Researcher: A methionine at the very end of the target chain sits in the binding site. The target is an 8-oxo-dGTP diphosphatase from the Terrabacteria group, and the binder is a nanobody, numbered sequentially rather than by an antibody scheme.

Target: MIKKQINVVGAILINEGKILCAQRGEEKSLAYLWEFPGGKIETGETPRQALKRELSEELLIQVEVAEEIFETTTHNYDFGTVQLTTFICQLKQGSPILTEHIAIKWLEPSKLTSLDWAPADIPAVKKIQQIM

Starting nanobody: QVQLVESGGGLVQAGGSLRLSCTASGRSLSSSAMAWFRQAPGKERDRVSAIMGFVSMKWYHDSVKGRFTISRDNAKNTVYLQMNSLKPEDTAVYYCAAFDFGSITPSDDDYYWGQGTQVTVSS

This is the structural model for those sequences.
């Protein structure tokens, strides 16, 4: 059985030494798990363009996105295969405003494992903790 | 391929200072994370400090906070470790390390290591 592939981007958004973590809502797949905010790449977008758009839409912020990919992870869920590409981001304007997520937290790298992360996000979390 | 070359080690009395340098060649690491590790004889290699250049985020092991400062000069592709108020327990071989975020594979990233530089702090 061939499952569809879902290509998403996620922001490792850093401000004042802390990383933005966002919690998924009840009515979404992977409910209540934590993730790096982002979303699907749309037709005609680069991954970095998609990430800037998603953060503006979901959190009403402007960010600078690093040129290089931080981590790419493929994870098989019952609903499909997710390929998550993460980028380091720096907050340029605004403060996050919840529109779709039910909670956010700003955490130091050492505290990231205190949260229950969505499986596709875990490799990036581990890599952050190896570095910082 | 990235090559890392450390310099600035040596013998110093307790309370003294040293500045270590690590110059990268082969590729720019301006968006990469750089770190210093140290290994004393018979002990495991421990991370001392790290810097993520894109966002200027720095990390220090508790044993060196307030005494060591990591910094970066992107134009020279060089990372520094300023070590002040040195103690005999800081004696170790110090290694520079780099993560390369440019990997496009979904697997683990490679670490690049320098050869190390000896720091000896006498009483």
């Amino acid at each position: 059985m061939i499952k569809k592939q879902i290509n998403v981007v996620g922001a490792i958004l850093i401000n004042e030494g802390k990383i933005l973590c966002a919690q998924r809502g009840e009515e979404k797949s992977l409910a209540y798990l934590w993730e790096f905010p982002g979303g699907k790449i749309e037709t005609g977008e680069t991954p970095r363009q998609a990430l800037k758009r998603e953060l503006s839409e979901e959190l009403l912020i402007q960010v600078e996105v690093a040129e290089e990919i931080f981590e790419t992870t493929t994870h098989n869920y019952d609903f499909g295969t997710v390929q998550l590409t993460t980028f380091i981001c720096q907050l340029k304007q605004g403060s996050p405003i919840l529109t779709e997520h039910i909670a956010i937290k700003w955490l130091e790298p050492s505290k990231l494992t205190s949260l229950d992360w969505a499986p596709a996000d875990i490799p990036a979390v581990k890599k952050i903790q190896q570095i910082m | 391929q990235v090559q890392l070359v450390e310099s600035g080690g040596g013998l110093v009395q307790a309370g003294g200072s040293l500045r270590l340098s690590c110059t990268a060649s082969g590729r720019s690491l301006s968006s990469s994370a750089m770190a210093w590790f140290r290994q004393a004889p018979g002990k495991e290699r421990d991370r001392v400090s790290a810097i993520m250049g894109f966002v200027s985020m720095k990390w220090y092991h508790d044993s060196v906070k307030g005494r060591f400062t990591i910094s970066r000069d992107n134009a020279k592709n060089t990372v520094y470790l300023q070590m002040n108020s040195l103690k005999p327990e800081d004696t170790a071989v110090y290694y520079c390390a780099a993560f390369d975020f440019g990997s496009i594979t979904p697997s683990d990233d490679d670490y690049y290591w320098g050869q190390g530089t000896q720091v000896t702090v006498s009483s």

How do they meet?

Modeller: All structures and changes in binding here are computed, and none is measured. The nanobody's CDR2 covers a hydrophobic patch formed by the target's Ile14, Ile88 and terminal Met132, while CDR3 lies against target Gln130 and Ile131.

Researcher: The first variant combines V55G and G102S. In CDR2, Val55 packs against target Ile14, Ile88 and Gln90; in CDR3, Gly102 has no steady contact.

Modeller: It ranks worse, with no reliable pose. Glycine probably leaves the patch partly uncovered, though the serine may contribute.

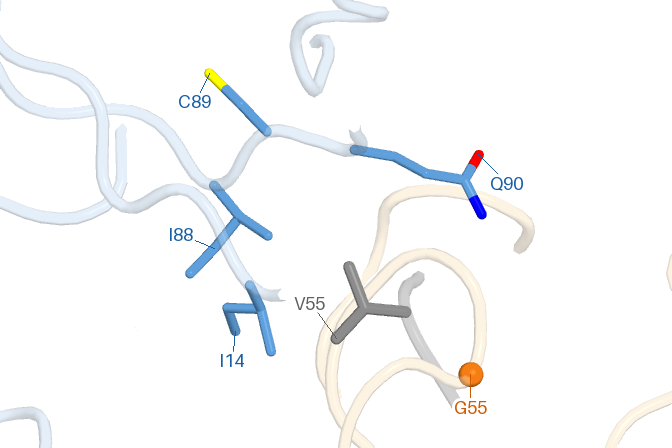
V55G, with the old side chain in gray, the new residue in orange and target Ile14, Ile88 and Gln90 in blue. Here and below, any dashes link polar atoms that lie close in one sampled model; the text counts only contacts that most of the models share.

Researcher: What about V55G with M52L and F54L? Also in CDR2, Met52 touches target Ile88 and Met132, and Phe54 lies across Glu64, Val65, Ala66, Ile88 and Cys89.

Modeller: This ranks lower, and its placement is uncertain. All three old residues touch target Ile88, so reshaping them together may spoil the fit there.

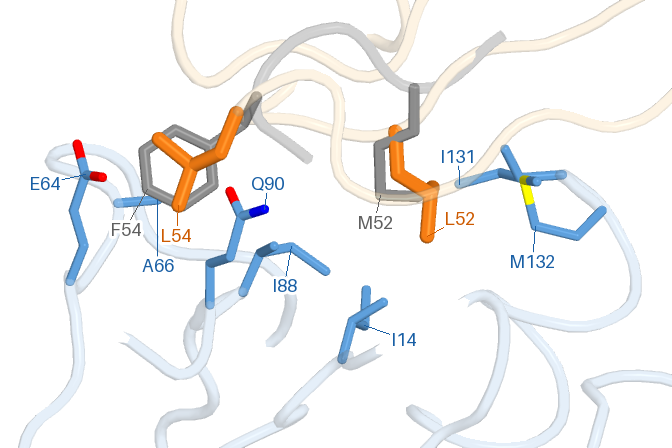
F54L and M52L near target Ala66, Ile88 and Met132.

Researcher: And F99S with D109E, both in CDR3? Phe99 rests on target Gln130 and Ile131, while Asp109 has no regular partner.

Modeller: They are predicted to be very damaging, and no dependable complex emerges. A polar serine may suit this spot poorly, but the mutations cannot be separated.

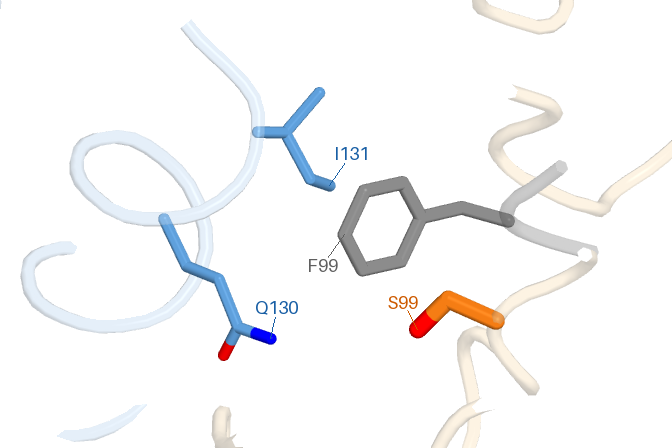
F99S beside target Gln130 and Ile131.

Researcher: In CDR1, Ser31 grazes target Glu68 and Ser32 has no lasting contact. What do S31Q and S32I do?

Modeller: The ranking is about the same, and the working design stays. The longer Gln31 packs against Glu68 to no evident benefit, and Ile32 finds no partner.

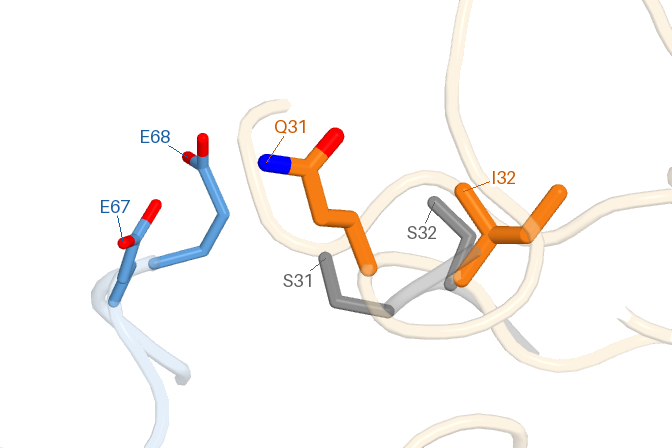
S31Q and S32I near target Glu67 and Glu68.

Researcher: Next come F54Y, S107T and D109Q. Phe54 spans target Ala66, Ile88 and their neighbours; the two CDR3 residues make no steady contact.

Modeller: That variant ranks far worse and has no trustworthy pose. Tyrosine's hydroxyl may be hard to accommodate, though the other mutations could matter.

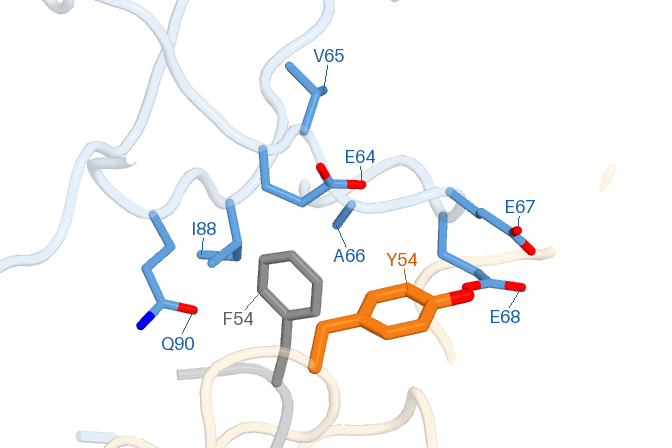
F54Y with target Glu64, Ala66 and Ile88.

Researcher: How about F99L with Y111G? Phe99 touches target Gln130 and Ile131, and Tyr111 in CDR3 just brushes Gln130.

Modeller: The pair is expected to hurt badly, leaving the binding position unresolved. Leucine keeps position 99 hydrophobic, so polarity cannot explain this one. Swapping tyrosine for flexible glycine might loosen CDR3.

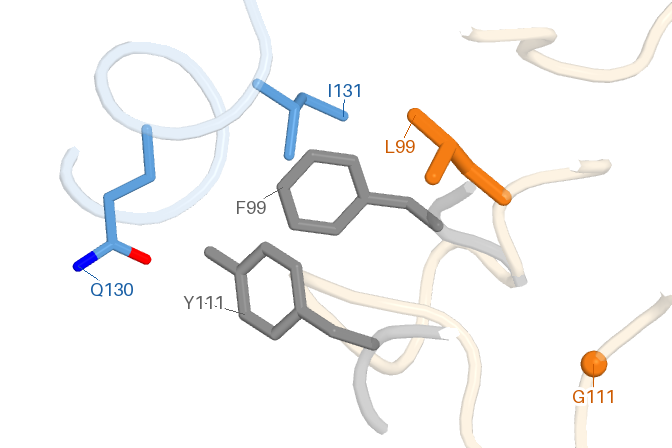
F99L and Y111G near target Gln130 and Ile131.

Researcher: Suppose S32I comes with F101S. Ser32 has no stable partner, while Phe101 in CDR3 packs against target Phe70 and Ile131.

Modeller: It ranks far lower, again without a clear pose. S32I appeared tolerated earlier, which points to losing the Phe101 ring as the likelier cause.

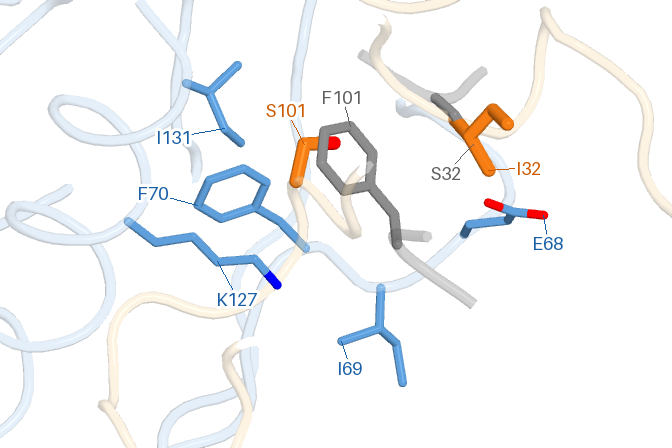
F101S and S32I, laid onto the earlier design's pose, with target Phe70 and Ile131.

Researcher: What of S31D, A33V and M57L? Ser31 skims target Glu68, Ala33 in CDR1 touches Ile131, and Met57 in CDR2 meets Ile14, Gly17, Pro109 and Met132.

Modeller: This ranks better and becomes the working design. Asp31 hydrogen-bonds to the backbone of target Glu67 and Glu68, despite the like charge of Glu67. Val33 reaches Met132 as well as Ile131, and Leu57 keeps methionine's partners. The binder's Phe101 leaves Ile131 and gains Ala66 and Ile88. Added bonding and fuller packing could both help, but no mutation is isolated.

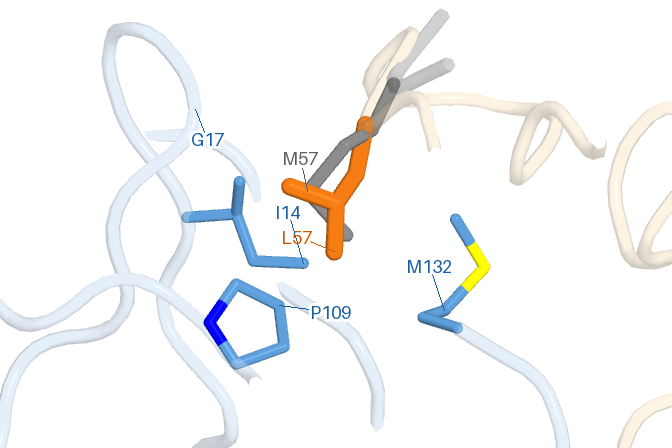
M57L among target Ile14, Gly17, Pro109 and Met132.

Researcher: From there, D31E with F99A? Asp31 holds that backbone, and Phe99 now touches target Lys127 and Ile131.

Modeller: The pair is predicted to be advantageous and is carried forward. Glu31 keeps the backbone bonds and extends its packing to target Ala66 and Glu67, although it lies near the negative Glu68. Ala99 makes no steady contact, but the binder's Ile104 now covers Ile131. Phe54 gains a backbone bond to target Gln90, while Trp59 loses one to Met132 and Ser103 one to Lys127. CDR3 may be repacking around the smaller residue. In this background the ring at 99 is dispensable, so the earlier losses there may reflect the replacements chosen or the accompanying mutations.

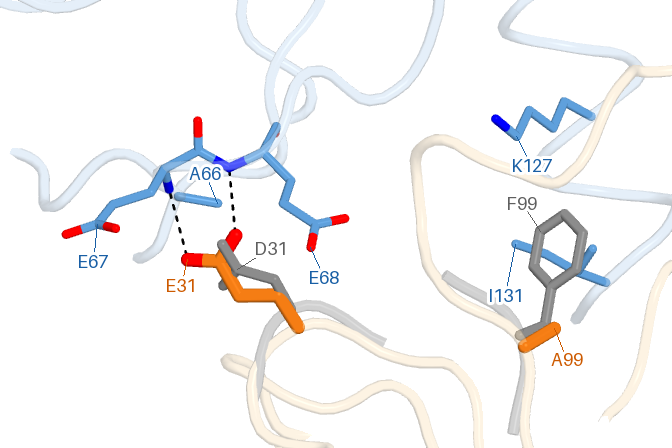
D31E and F99A with target Ala66, Glu67, Glu68, Lys127 and Ile131.

Researcher: Then F54L with T105P? Phe54 has its broad contact plus the bond to target Gln90; Thr105 in CDR3 touches nothing consistently.

Modeller: Its rank is far lower. Leu54 loses Val65, Cys89 and the Gln90 bond, while Pro105 meets target Gln130. Leucine probably covers the surface less well than a flat ring, though proline could also strain CDR3.

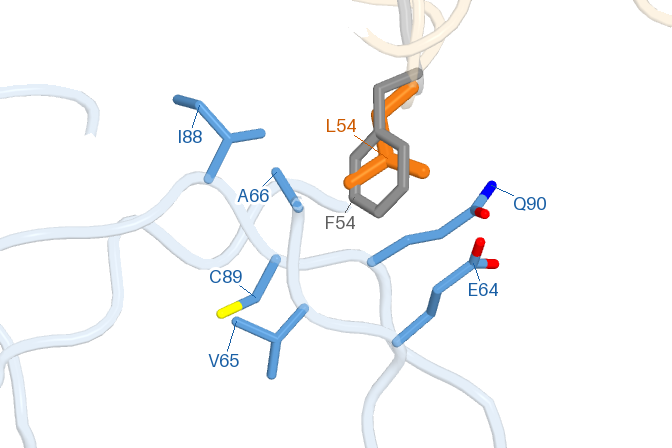
F54L against target Val65, Ala66, Ile88, Cys89 and Gln90.

Researcher: Ala50 in CDR2 only lightly touches target Ile131 and Met132, and Asp108 in CDR3 has no steady contact. What happens with A50L and D108F?

Modeller: They are expected to hurt greatly, and the nanobody cannot be placed reliably. Leucine might crowd the target's chain end, but there are no contacts to confirm that.

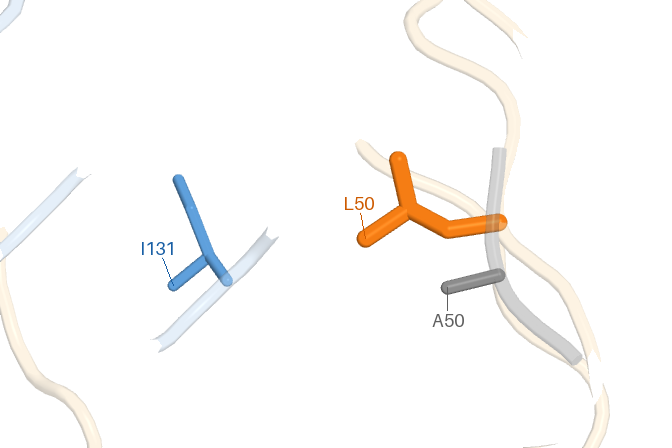
A50L beside target Ile131.

Researcher: Consider E31Y, F54Y and P106Y. Glu31 bonds to the backbone of target Glu67 and Glu68, Phe54 spans its usual surface, and Pro106 in CDR3 grazes Gln130.

Modeller: Together they rank far worse. Tyr31 keeps the packing but not the bonds, and Tyr54 loses Glu64, Val65, Cys89 and the Gln90 bond. These losses seem to outweigh Tyr106's new packing against target Lys127 and Ile131.

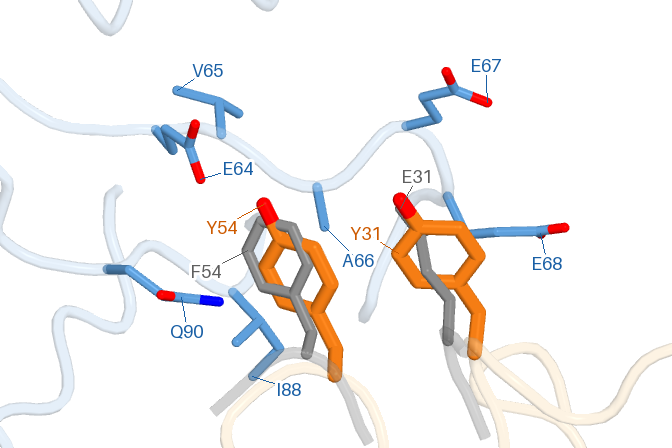
F54Y and E31Y with target Glu64, Ala66, Glu67, Glu68 and Ile88.

Researcher: What if S103A joins F54L and T105P? Like Thr105, Ser103 has no steady partner, while Phe54 covers target Ala66, Ile88 and their surroundings.

Modeller: The combination is predicted to be very damaging. Ala103 adds no contact, and Leu54 and Pro105 sit as they did without it, so the same explanation probably applies.

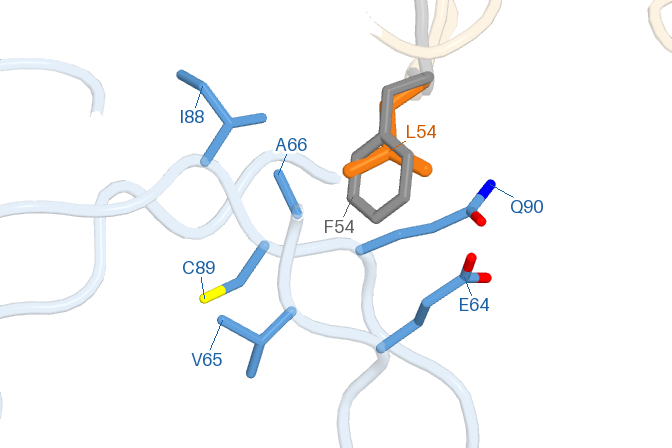
F54L near target Glu64, Ala66 and Ile88.

Researcher: And S56V, F101Y and S107N? Ser56 in CDR2 brushes target Gly17, and Ser107 has no regular contact. Phe101 packs against Ala66 and Ile88, with a backbone bond to Lys127.

Modeller: That ranks worse. Tyr101 keeps Ile88 and the bond but trades Ala66 for Phe70, perhaps shifting to make room for its hydroxyl. Val56 only skims target Ile14 and Gly17, and Asn107 gains nothing.

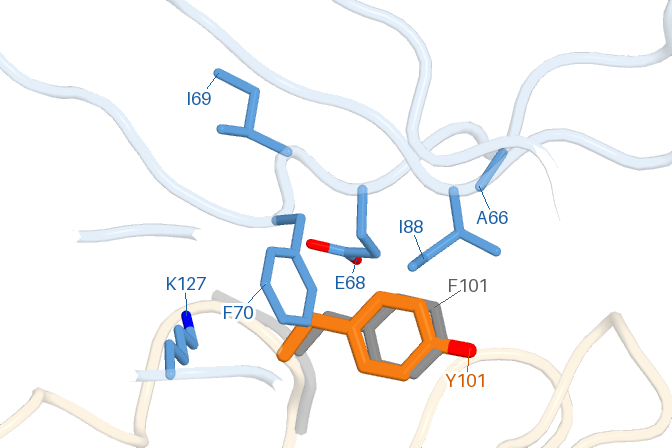
F101Y with target Ala66, Phe70, Ile88 and Lys127.

Researcher: How do F54L and V55G fare as a pair? Both old residues touch target Ile88, with Phe54 reaching toward Glu64 and Val55 toward Ile14.

Modeller: They rank far lower. Leu54 retains only Glu64, Gly55 has no steady contact, and the binder's Ile104 comes off target Ile131. Shrinking both neighbours seems to uncover much of the hydrophobic patch.

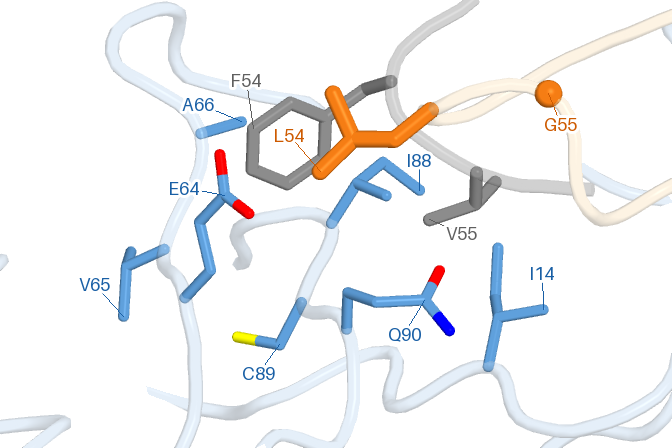
F54L and V55G over target Ile14, Glu64, Ile88 and Gln90.

Researcher: What about E31D, M52L and T105P? Glu31 lies along target Ala66, Glu67 and Glu68, Met52 touches Ile88 and Met132, and Thr105 has no lasting partner.

Modeller: A far worse ranking results. The shorter Asp31 keeps only its bond and packing with Glu68, and sits near the like charges of both glutamates. Leu52 retains methionine's partners, Pro105 touches Gln130, and Phe54 loses its Gln90 bond. Aspartate served in an earlier working design, so it may not be the whole cause.

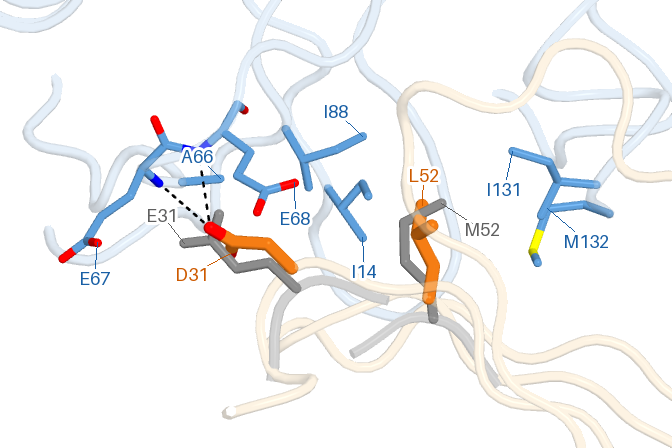
E31D and M52L with target Glu67, Glu68, Ile88 and Met132.

Researcher: And E31D with F54L and G102S? Glu31 and Phe54 have their usual contacts on either side of target Ala66, and Gly102 now grazes Glu68 and Ile69.

Modeller: This is expected to hurt severely. Asp31 loses the Glu68 bond. Leu54 keeps much of the packing but loses Val65 and the Gln90 bond, and Ser102 makes only glancing contacts. The missing bonds may contribute, but the contacts hardly explain so large a drop.

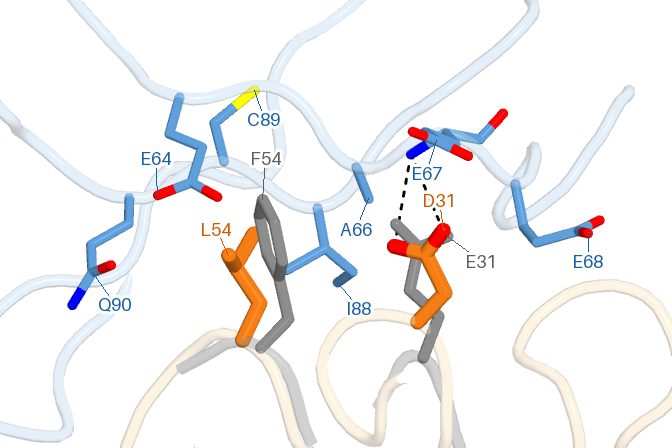
F54L and E31D with target Ala66, Glu67, Glu68, Ile88 and Gln90.

Researcher: Which design is best overall?

Modeller: The one carrying S31E, A33V, M57L and F99A. It ranks far better than the start, with a moderately confident predicted interface.

Final nanobody: QVQLVESGGGLVQAGGSLRLSCTASGRSLSESVMAWFRQAPGKERDRVSAIMGFVSLKWYHDSVKGRFTISRDNAKNTVYLQMNSLKPEDTAVYYCAAADFGSITPSDDDYYWGQGTQVTVSS

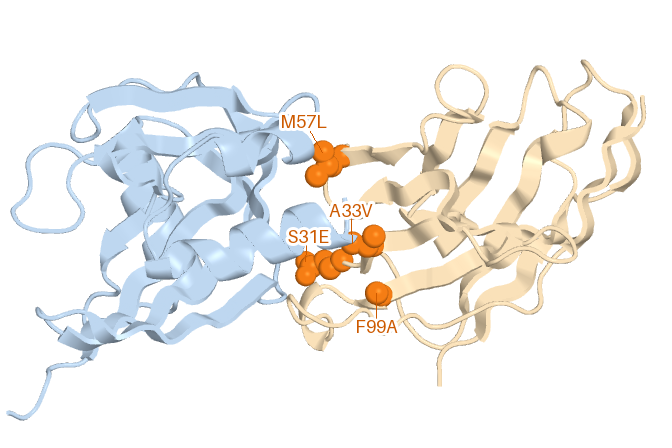
The final complex, with the target pale blue, the binder pale orange and side chains differing from the start as orange spheres.

Researcher: So what does this target want from a binder?

Modeller: The predictions favor hydrophobic cover over target Ile14, Ala66, Ile88 and Met132, supplied by the binder's Met52, Phe54, Val55, Leu57 and Phe101. At position 31 they favor glutamate, which reaches the backbone of target Glu67 and Glu68 despite their charge. Alanine suits position 99 in this design, with Ile104 covering target Ile131. Framework Arg47 and Trp59 in CDR2 also hold the target's chain end, though neither is varied.

They disfavor variants with leucine or tyrosine at 54, serine or tyrosine at 101, glycine at 55, leucine at 50 or 52, or proline at 105. Since every variant combines mutations, the case against any single one remains an inference.